Student: The target is a DUF6966 domain-containing protein from Bacteroidota: MTELQDKLIEELQNLTDLLDKYDVKNWSLTFSKIQKMIDNGDKRGIDSLKNVRGGMGSFTDLVICQINGHRIMKNEEDYANTELIRLGNLVFNTADKLNREINKNSA

The starting nanobody is: QVQLQESGGGLVQAGGSLRLSCKASGISFSEYIMTWYRQAPGKERELVALITPSGTIYTVDSVKGRFTISRDNVQNTVYLEMNNLKPEDTAVYYCNAVDFEEATEYWGQGTQVTVSS

This is the structural model for those sequences.
Amino acid sequence: MTELQDKLIEELQNLTDLLDKYDVKNWSLTFSKIQKMIDNGDKRGIDSLKNVRGGMGSFTDLVICQINGHRIMKNEEDYANTELIRLGNLVFNTADKLNREINKNSA
Amino acid sequence: QVQLQESGGGLVQAGGSLRLSCKASGISFSEYIMTWYRQAPGKERELVALITPSGTIYTVDSVKGRFTISRDNVQNTVYLEMNNLKPEDTAVYYCNAVDFEEATEYWGQGTQVTVSS
């Protein structure tokens, strides 16, 4: 396992833990499946991460709050959205680095 | 190169209003999650408001109804309109931009807001 692969698995775990804490099941399941693909060395996990970022209803538009129907206390909303942005950025940054490493080695 | 430049801070009496601006150069911020944070002396930096690329807004309860985040894609600028300011709103306010597709994050330098009683 490469250092980037291990790092991505850890970052995905931290992100899924946050999503599970607030019962955001659709995204928690999505990232958990991607984490398993990455853990198994399945390149399709990287492609799946590219696909979740854009478009209407994408992960980028997620806001965790009571008004959007999430199971969260109001006093946790600041923390949850701050962490969501931070953890999401870490995952996608590491995923892009890993993708470049894989493509370089495939040549 | 990307730069975020905050402006519009200053000294204001309680009950007053300020409008903060965050102008971006080097990016089209319409693709970014734009966030205002603030940090008061001796406190941790905290989220104030955010706006997503699709226009979804979140505002913290302590400023809800008093502060409004908005975006002008033509001017590449994000605003924080602050009304009915209170001494507890005194802080350095920071603009933040995150783009998950490019996996990038940018911060402004901060602008001081001081609310006197």
């Amino acid at each position: 396992m490469t250092e980037l692969q291990d790092k991505l698995i850890e970052e995905l775990q931290n992100l899924t833990d946050l999503l599970d804490k607030y019962d955001v099941k659709n995204w928690s399941l999505t990232f958990s499946k991607i984490q398993k693909m990455i853990d198994n060395g399945d390149k399709r996990g990287i492609d799946s991460l590219k696909n979740v970022r854009g478009g209407m209803g994408s992960f980028t538009d997620l806001v965790i709050c009571q008004i959007n129907g999430h199971r969260i206390m109001k006093n946790e909303e600041d923390y949850a959205n701050t962490e969501l942005i931070r953890l999401g950025n870490l995952v996608f940054n590491t995923a892009d680095k890993l993708n470049r490493e894989i493509n370089k080695n495939s040549a | 190169q990307v730069q975020l430049q905050e402006s519009g801070g200053g000294l204001v009496q309680a009950g007053g209003s300020l409008r903060l601006s965050c102008k971006a150069s080097g990016i089209s911020f319409s693709e970014y999650i734009m966030t205002w944070y603030r940090q008061a002396p001796g406190k941790e930096r905290e989220l104030v408001a955010l706006i997503t690329p699709s226009g979804t807004i979140y505002t913290v309860d302590s400023v809800k109804g008093r502060f409004t985040i908005s975006r002008d894609n033509v001017q590449n600028t994000v605003y924080l309109e602050m009304n009915n300011l209170k001494p507890e709103d005194t802080a350095v306010y920071y603009c933040n931009a995150v783009d998950f597709e490019e996996a990038t994050e940018y911060w402004g330098q901060g602008t001081q807001v001081t609310v006197s009683s």

How does it sit?

Tutor: All structures and changes in binding here are computed, not measured. Numbering is sequential along each chain, without an antibody scheme.

In the binder's CDR2, T52 and S54 hydrogen-bond to target D61, and Y58 to target D78. CDR1's I33 rests against target T60 and I85. CDR3's F100 lies among helical target residues, including F59 and F92.

Student: The first trial is P53R, replacing a CDR2 proline that touches target T60. How would you characterise its effect?

Tutor: Unfavourable: predicted binding suffers. The variant cannot be placed reliably. Perhaps the loop needs proline's rigidity, or arginine is too bulky.

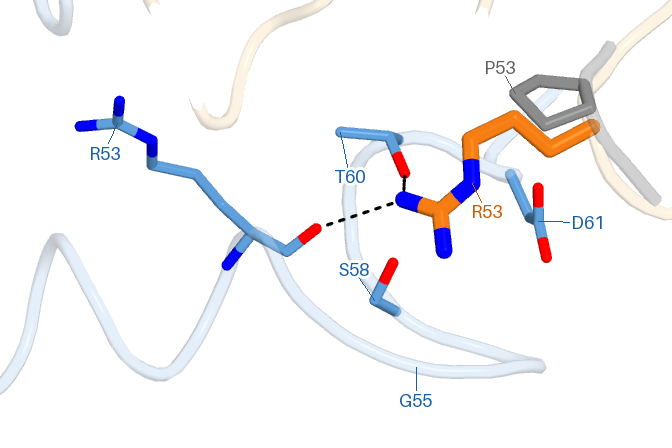
P53R is shown near target T60 and D61, with the old side chain gray, the new one orange and target residues blue. Dashes in these pictures mark polar contacts in a single prediction; the discussion ignores those that don't recur across predictions.

Student: CDR3's E102 has no lasting target contact. Gain, loss or no change from E102D?

Tutor: A predicted loss. No dependable binding position emerges, and the contacts don't explain why a shorter acid hurts.

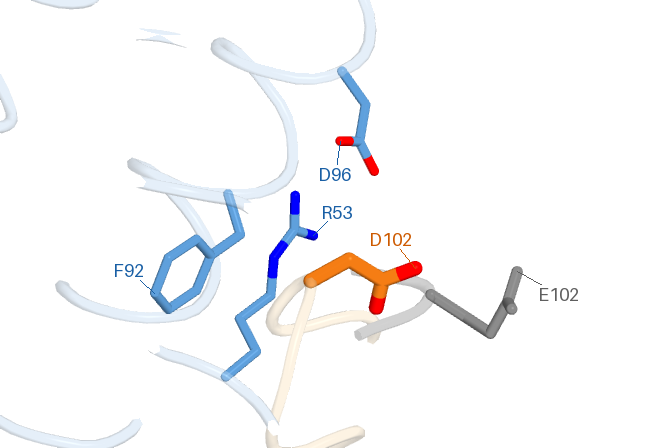
E102D is overlaid on the earlier pose, with target R53, F92 and D96.

Student: Binder F100 touches target R53, F59, T60, G88, N89 and F92, and binder A103 also meets F92. How does binding shift, if at all, with F100W+A103G?

Tutor: It shifts upward in the prediction, making this the working design, the base for further edits. Tryptophan fills much the same site, reaching target I85 and hydrogen-bonding to N89, but losing R53. Glycine only grazes target F92, N93 and D96. Elsewhere, binder L50 gains contact with target I85. Neither edit can be credited alone.

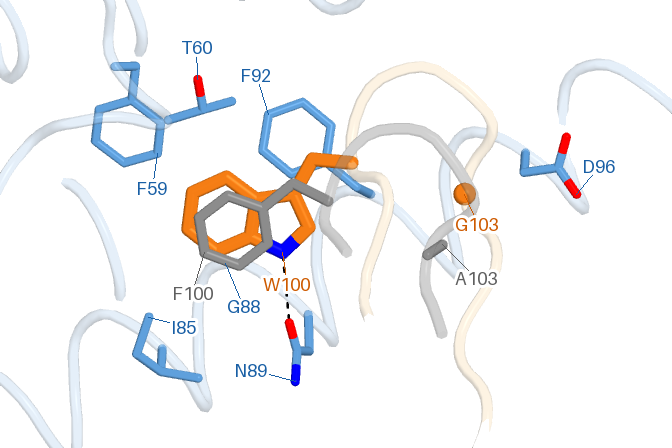
F100W+A103G is shown with target F59, I85, N89 and F92.

Student: Would G103L, enlarging that lightly touching glycine, be preferred over the working design?

Tutor: No, the working design is predicted to bind better. Leucine lies against target F92 and D96, but binder L50 loses target I85, and binder Y58 loses a hydrogen bond to target E77's backbone. The bulk may nudge the binder out of position.

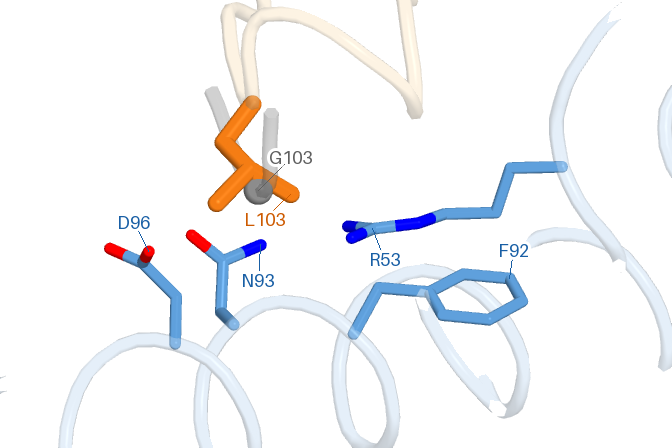
G103L is shown with target F92, N93 and D96.

Student: Binder T56 touches target V63, while binder E101 touches target K50 and forms a salt bridge with R53. Is the binder worse after T56N+E101Q?

Tutor: No, it is predicted to bind better, and both edits are kept. Asparagine hydrogen-bonds to target D61's backbone. Glutamine lies against target R53, trading the salt bridge for a hydrogen bond. Either new polar contact might help.

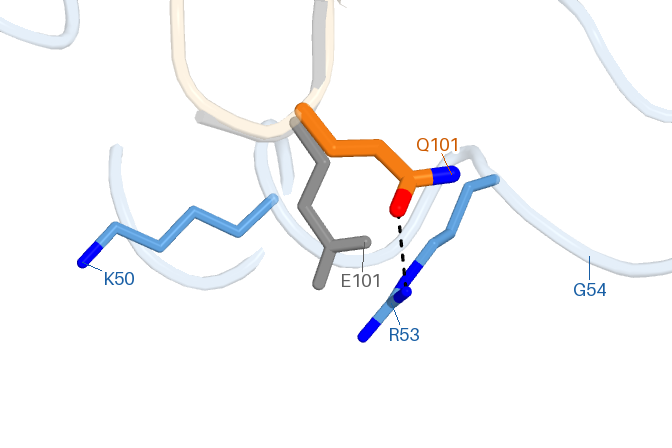
E101Q is shown with target K50, R53 and G54.

Student: CDR1's Y32 makes no consistent contact with the target. What is the effect of Y32L?

Tutor: Favourable: modelled binding improves, and the edit joins the working design. Leucine makes no consistent contact either, but binder I33 and P53 now settle against target T60. That suggests an indirect effect on loop shape.

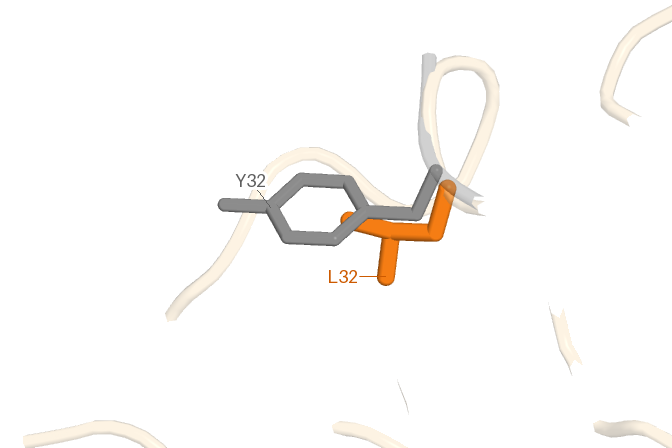
Y32L is shown with no target residue close enough to draw.

Student: Binder G103's backbone now hydrogen-bonds to target N93 and D96. Gain, loss or no change from G103A?

Tutor: Essentially no predicted change, so glycine stays. Alanine rests against target F92, N93 and D96, perhaps offsetting the loss of those bonds and of packing by binder L50 and V98.

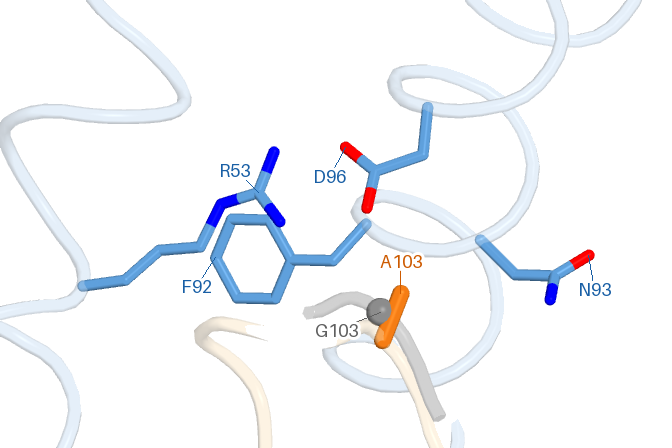
G103A is shown with target F92, N93 and D96.

Student: In CDR2, L50 touches target I85 and T52 hydrogen-bonds to target D61. How does binding shift with L50M+T52K?

Tutor: Sharply downward, by prediction. Methionine still meets target I85, while lysine bonds to the backbone of target T60 and L62. The hydrogen bonds to target D61 from binder position 52 and S54's backbone disappear. Disrupting that network is a plausible cause, though the edits aren't separated.

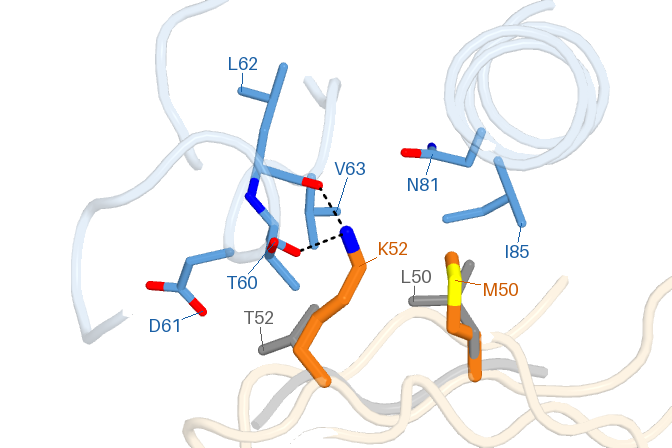
L50M+T52K is shown with target T60, D61, L62 and I85.

Student: CDR1's E31 brushes target T60, and binder N56 bonds to target D61's backbone. Would E31P+N56V be preferred?

Tutor: No, the working design is expected to bind far better. Proline still only brushes target T60, and valine exchanges the hydrogen bond for contact with target V63. That exchange, or proline straining CDR1, could be responsible.

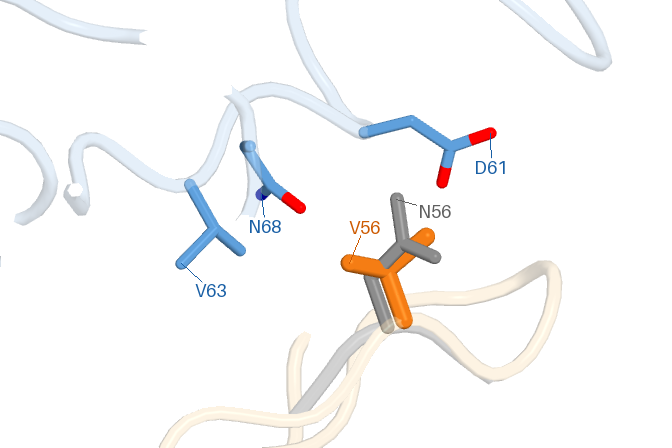
N56V is shown with target D61, V63 and N68.

Student: Binder T52 bonds to target D61. Binder Y58 lies along target V63, E77, D78 and N81, hydrogen-bonding to D78. Is the binder worse after T52Y+Y58N?

Tutor: Yes, predicted binding is far worse, with no trustworthy arrangement of the complex. Tyrosine may crowd position 52, and asparagine may be too small to replace the ring at 58.

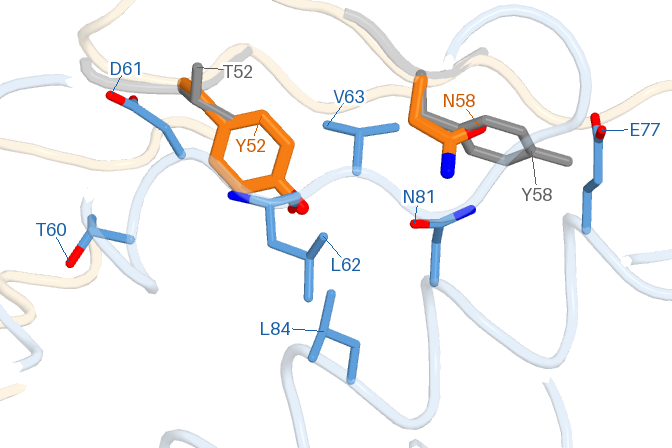
T52Y+Y58N is overlaid on the earlier pose, with target D61, V63, E77 and N81.

Student: Binder W100 sits against target F59, I85 and F92 and bonds to N89, while binder G103 bonds to target N93 and D96. How would you characterise W100Y+G103S?

Tutor: Unfavourable: computed binding suffers. Tyrosine keeps most ring contacts but loses target I85 and the bond to N89. Serine hydrogen-bonds to target D96. A hydroxyl may suit the largely nonpolar site at 100 poorly, but serine could also contribute.

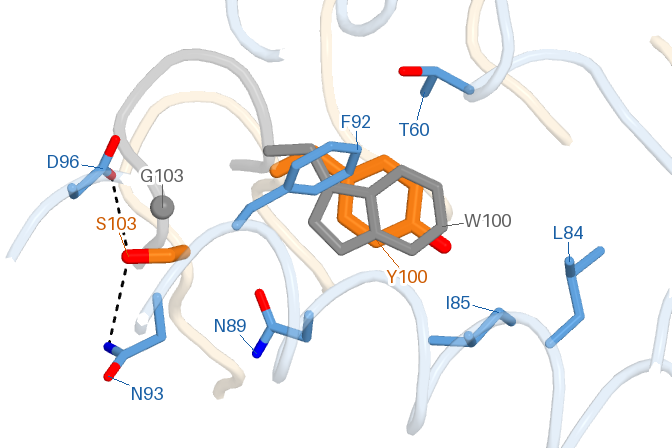
W100Y+G103S is shown with target I85, N89, F92 and D96.

Student: Gain, loss or no change from N56I, replacing the asparagine bonded to target D61's backbone?

Tutor: No appreciable change is predicted, so asparagine stays. Isoleucine nestles against target D61 and V63, apparently compensating for the bond. This tolerance casts suspicion on proline in E31P+N56V, although valine isn't tested alone.

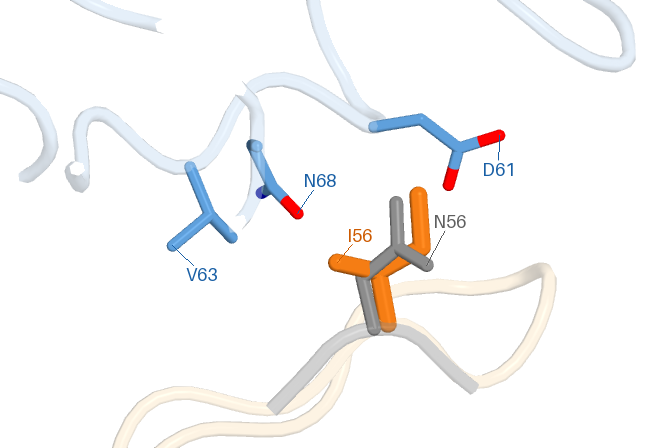
N56I is shown with target D61, V63 and N68.

Student: Binder Y58 hydrogen-bonds to target D78, and binder G103 to target N93 and D96. Which way, if any, does Y58F+G103D shift binding?

Tutor: Predicted binding falls steeply. Phenylalanine keeps the packing but, lacking the hydroxyl, loses the bonds to target D78. Aspartate bonds to target N93's backbone but puts negative charge beside D96. Both changes could be costly.

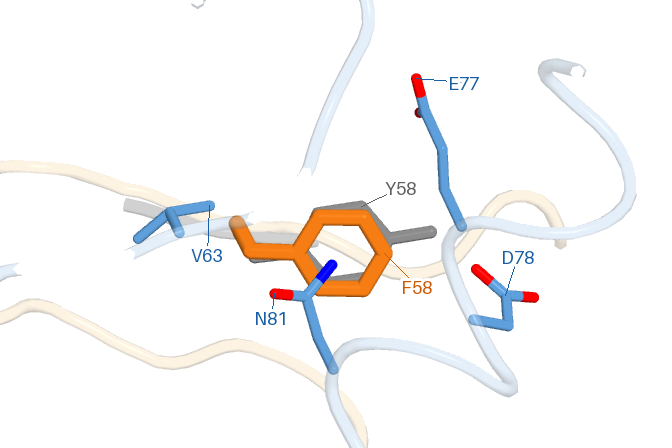
Y58F is shown with target V63, E77, D78 and N81.

Student: Binder S54 bonds to target D61 through both side chain and backbone. Would S54G be preferred?

Tutor: No, the working design has better predicted binding. Glycine retains only the backbone bond, and some hydrogen bonds elsewhere disappear. Serine's hydroxyl probably helps secure CDR2.

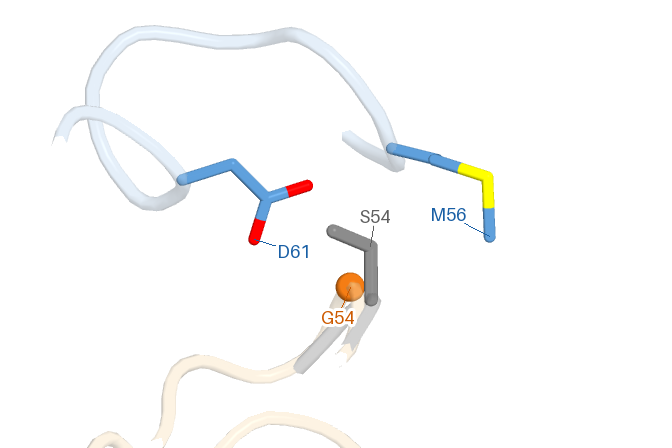
S54G is shown with target M56 and D61.

Student: Binder W100 contacts target R53, F59, T60, I85, G88, N89 and F92. Is the binder worse after W100D?

Tutor: Yes, it is expected to bind far worse, and its placement becomes uncertain. A small, charged side chain probably cannot cover that hydrophobic patch.

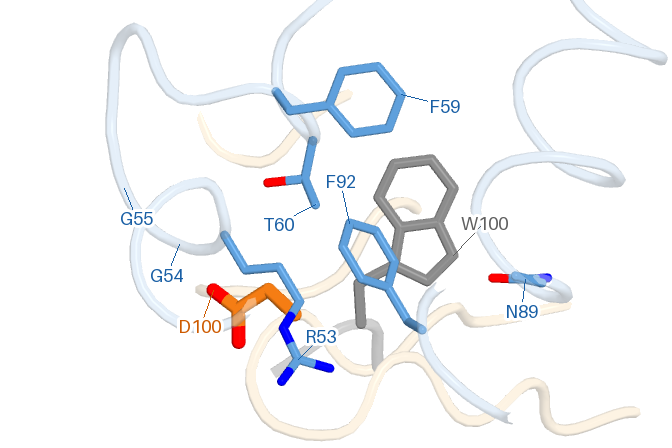
W100D is shown with target F59, T60, N89 and F92.

Student: And the effect of W100F, starting from those same contacts?

Tutor: Favourable: predicted binding improves, so this becomes the working design. Phenylalanine fits against target F59, T60, I85, G88, N89 and F92 without tryptophan's bond to N89. Binder V98 gains target I85, and binder Q101 gains backbone hydrogen bonds with target R53. The smaller ring may let CDR3 settle better in this background.

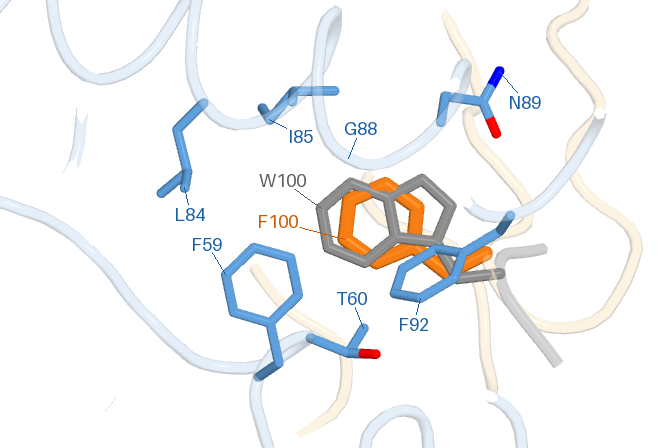
W100F is shown with target F59, I85, N89 and F92.

Student: Which design comes out best overall?

Tutor: That one, which is predicted to bind far better than the start. It carries Y32L+T56N+E101Q+A103G, with position 100 back to phenylalanine.

Its sequence is: QVQLQESGGGLVQAGGSLRLSCKASGISFSELIMTWYRQAPGKERELVALITPSGNIYTVDSVKGRFTISRDNVQNTVYLEMNNLKPEDTAVYYCNAVDFQEGTEYWGQGTQVTVSS

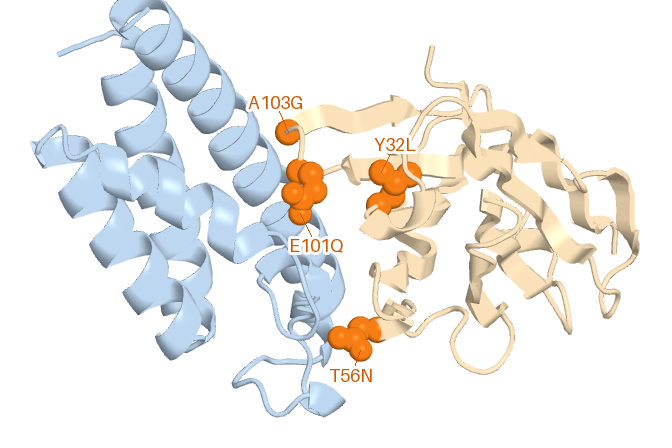
The final complex is shown with the target pale blue, the binder pale orange and side chains that differ from the start as orange spheres.

Student: What does this target want from a binder?

Tutor: The predictions favour an aromatic ring at binder position 100, preferably phenylalanine, against target F59, I85 and F92. They favour small hydroxyl side chains at binder 52 and 54 for target D61, and tyrosine at 58 for target D78, though the evidence for 52 and 58 comes from paired edits.

Around these anchors, they favour leucine at binder 32, proline at 53, glutamate at 102 and glycine or alanine at 103. Position 56 accepts asparagine or isoleucine, and glutamine at 101 appears to suit target R53. They argue against aspartate at binder 100 and bulk at 103 and, less certainly, against large residues at 52, proline at 31 and an acid at 103 beside target D96.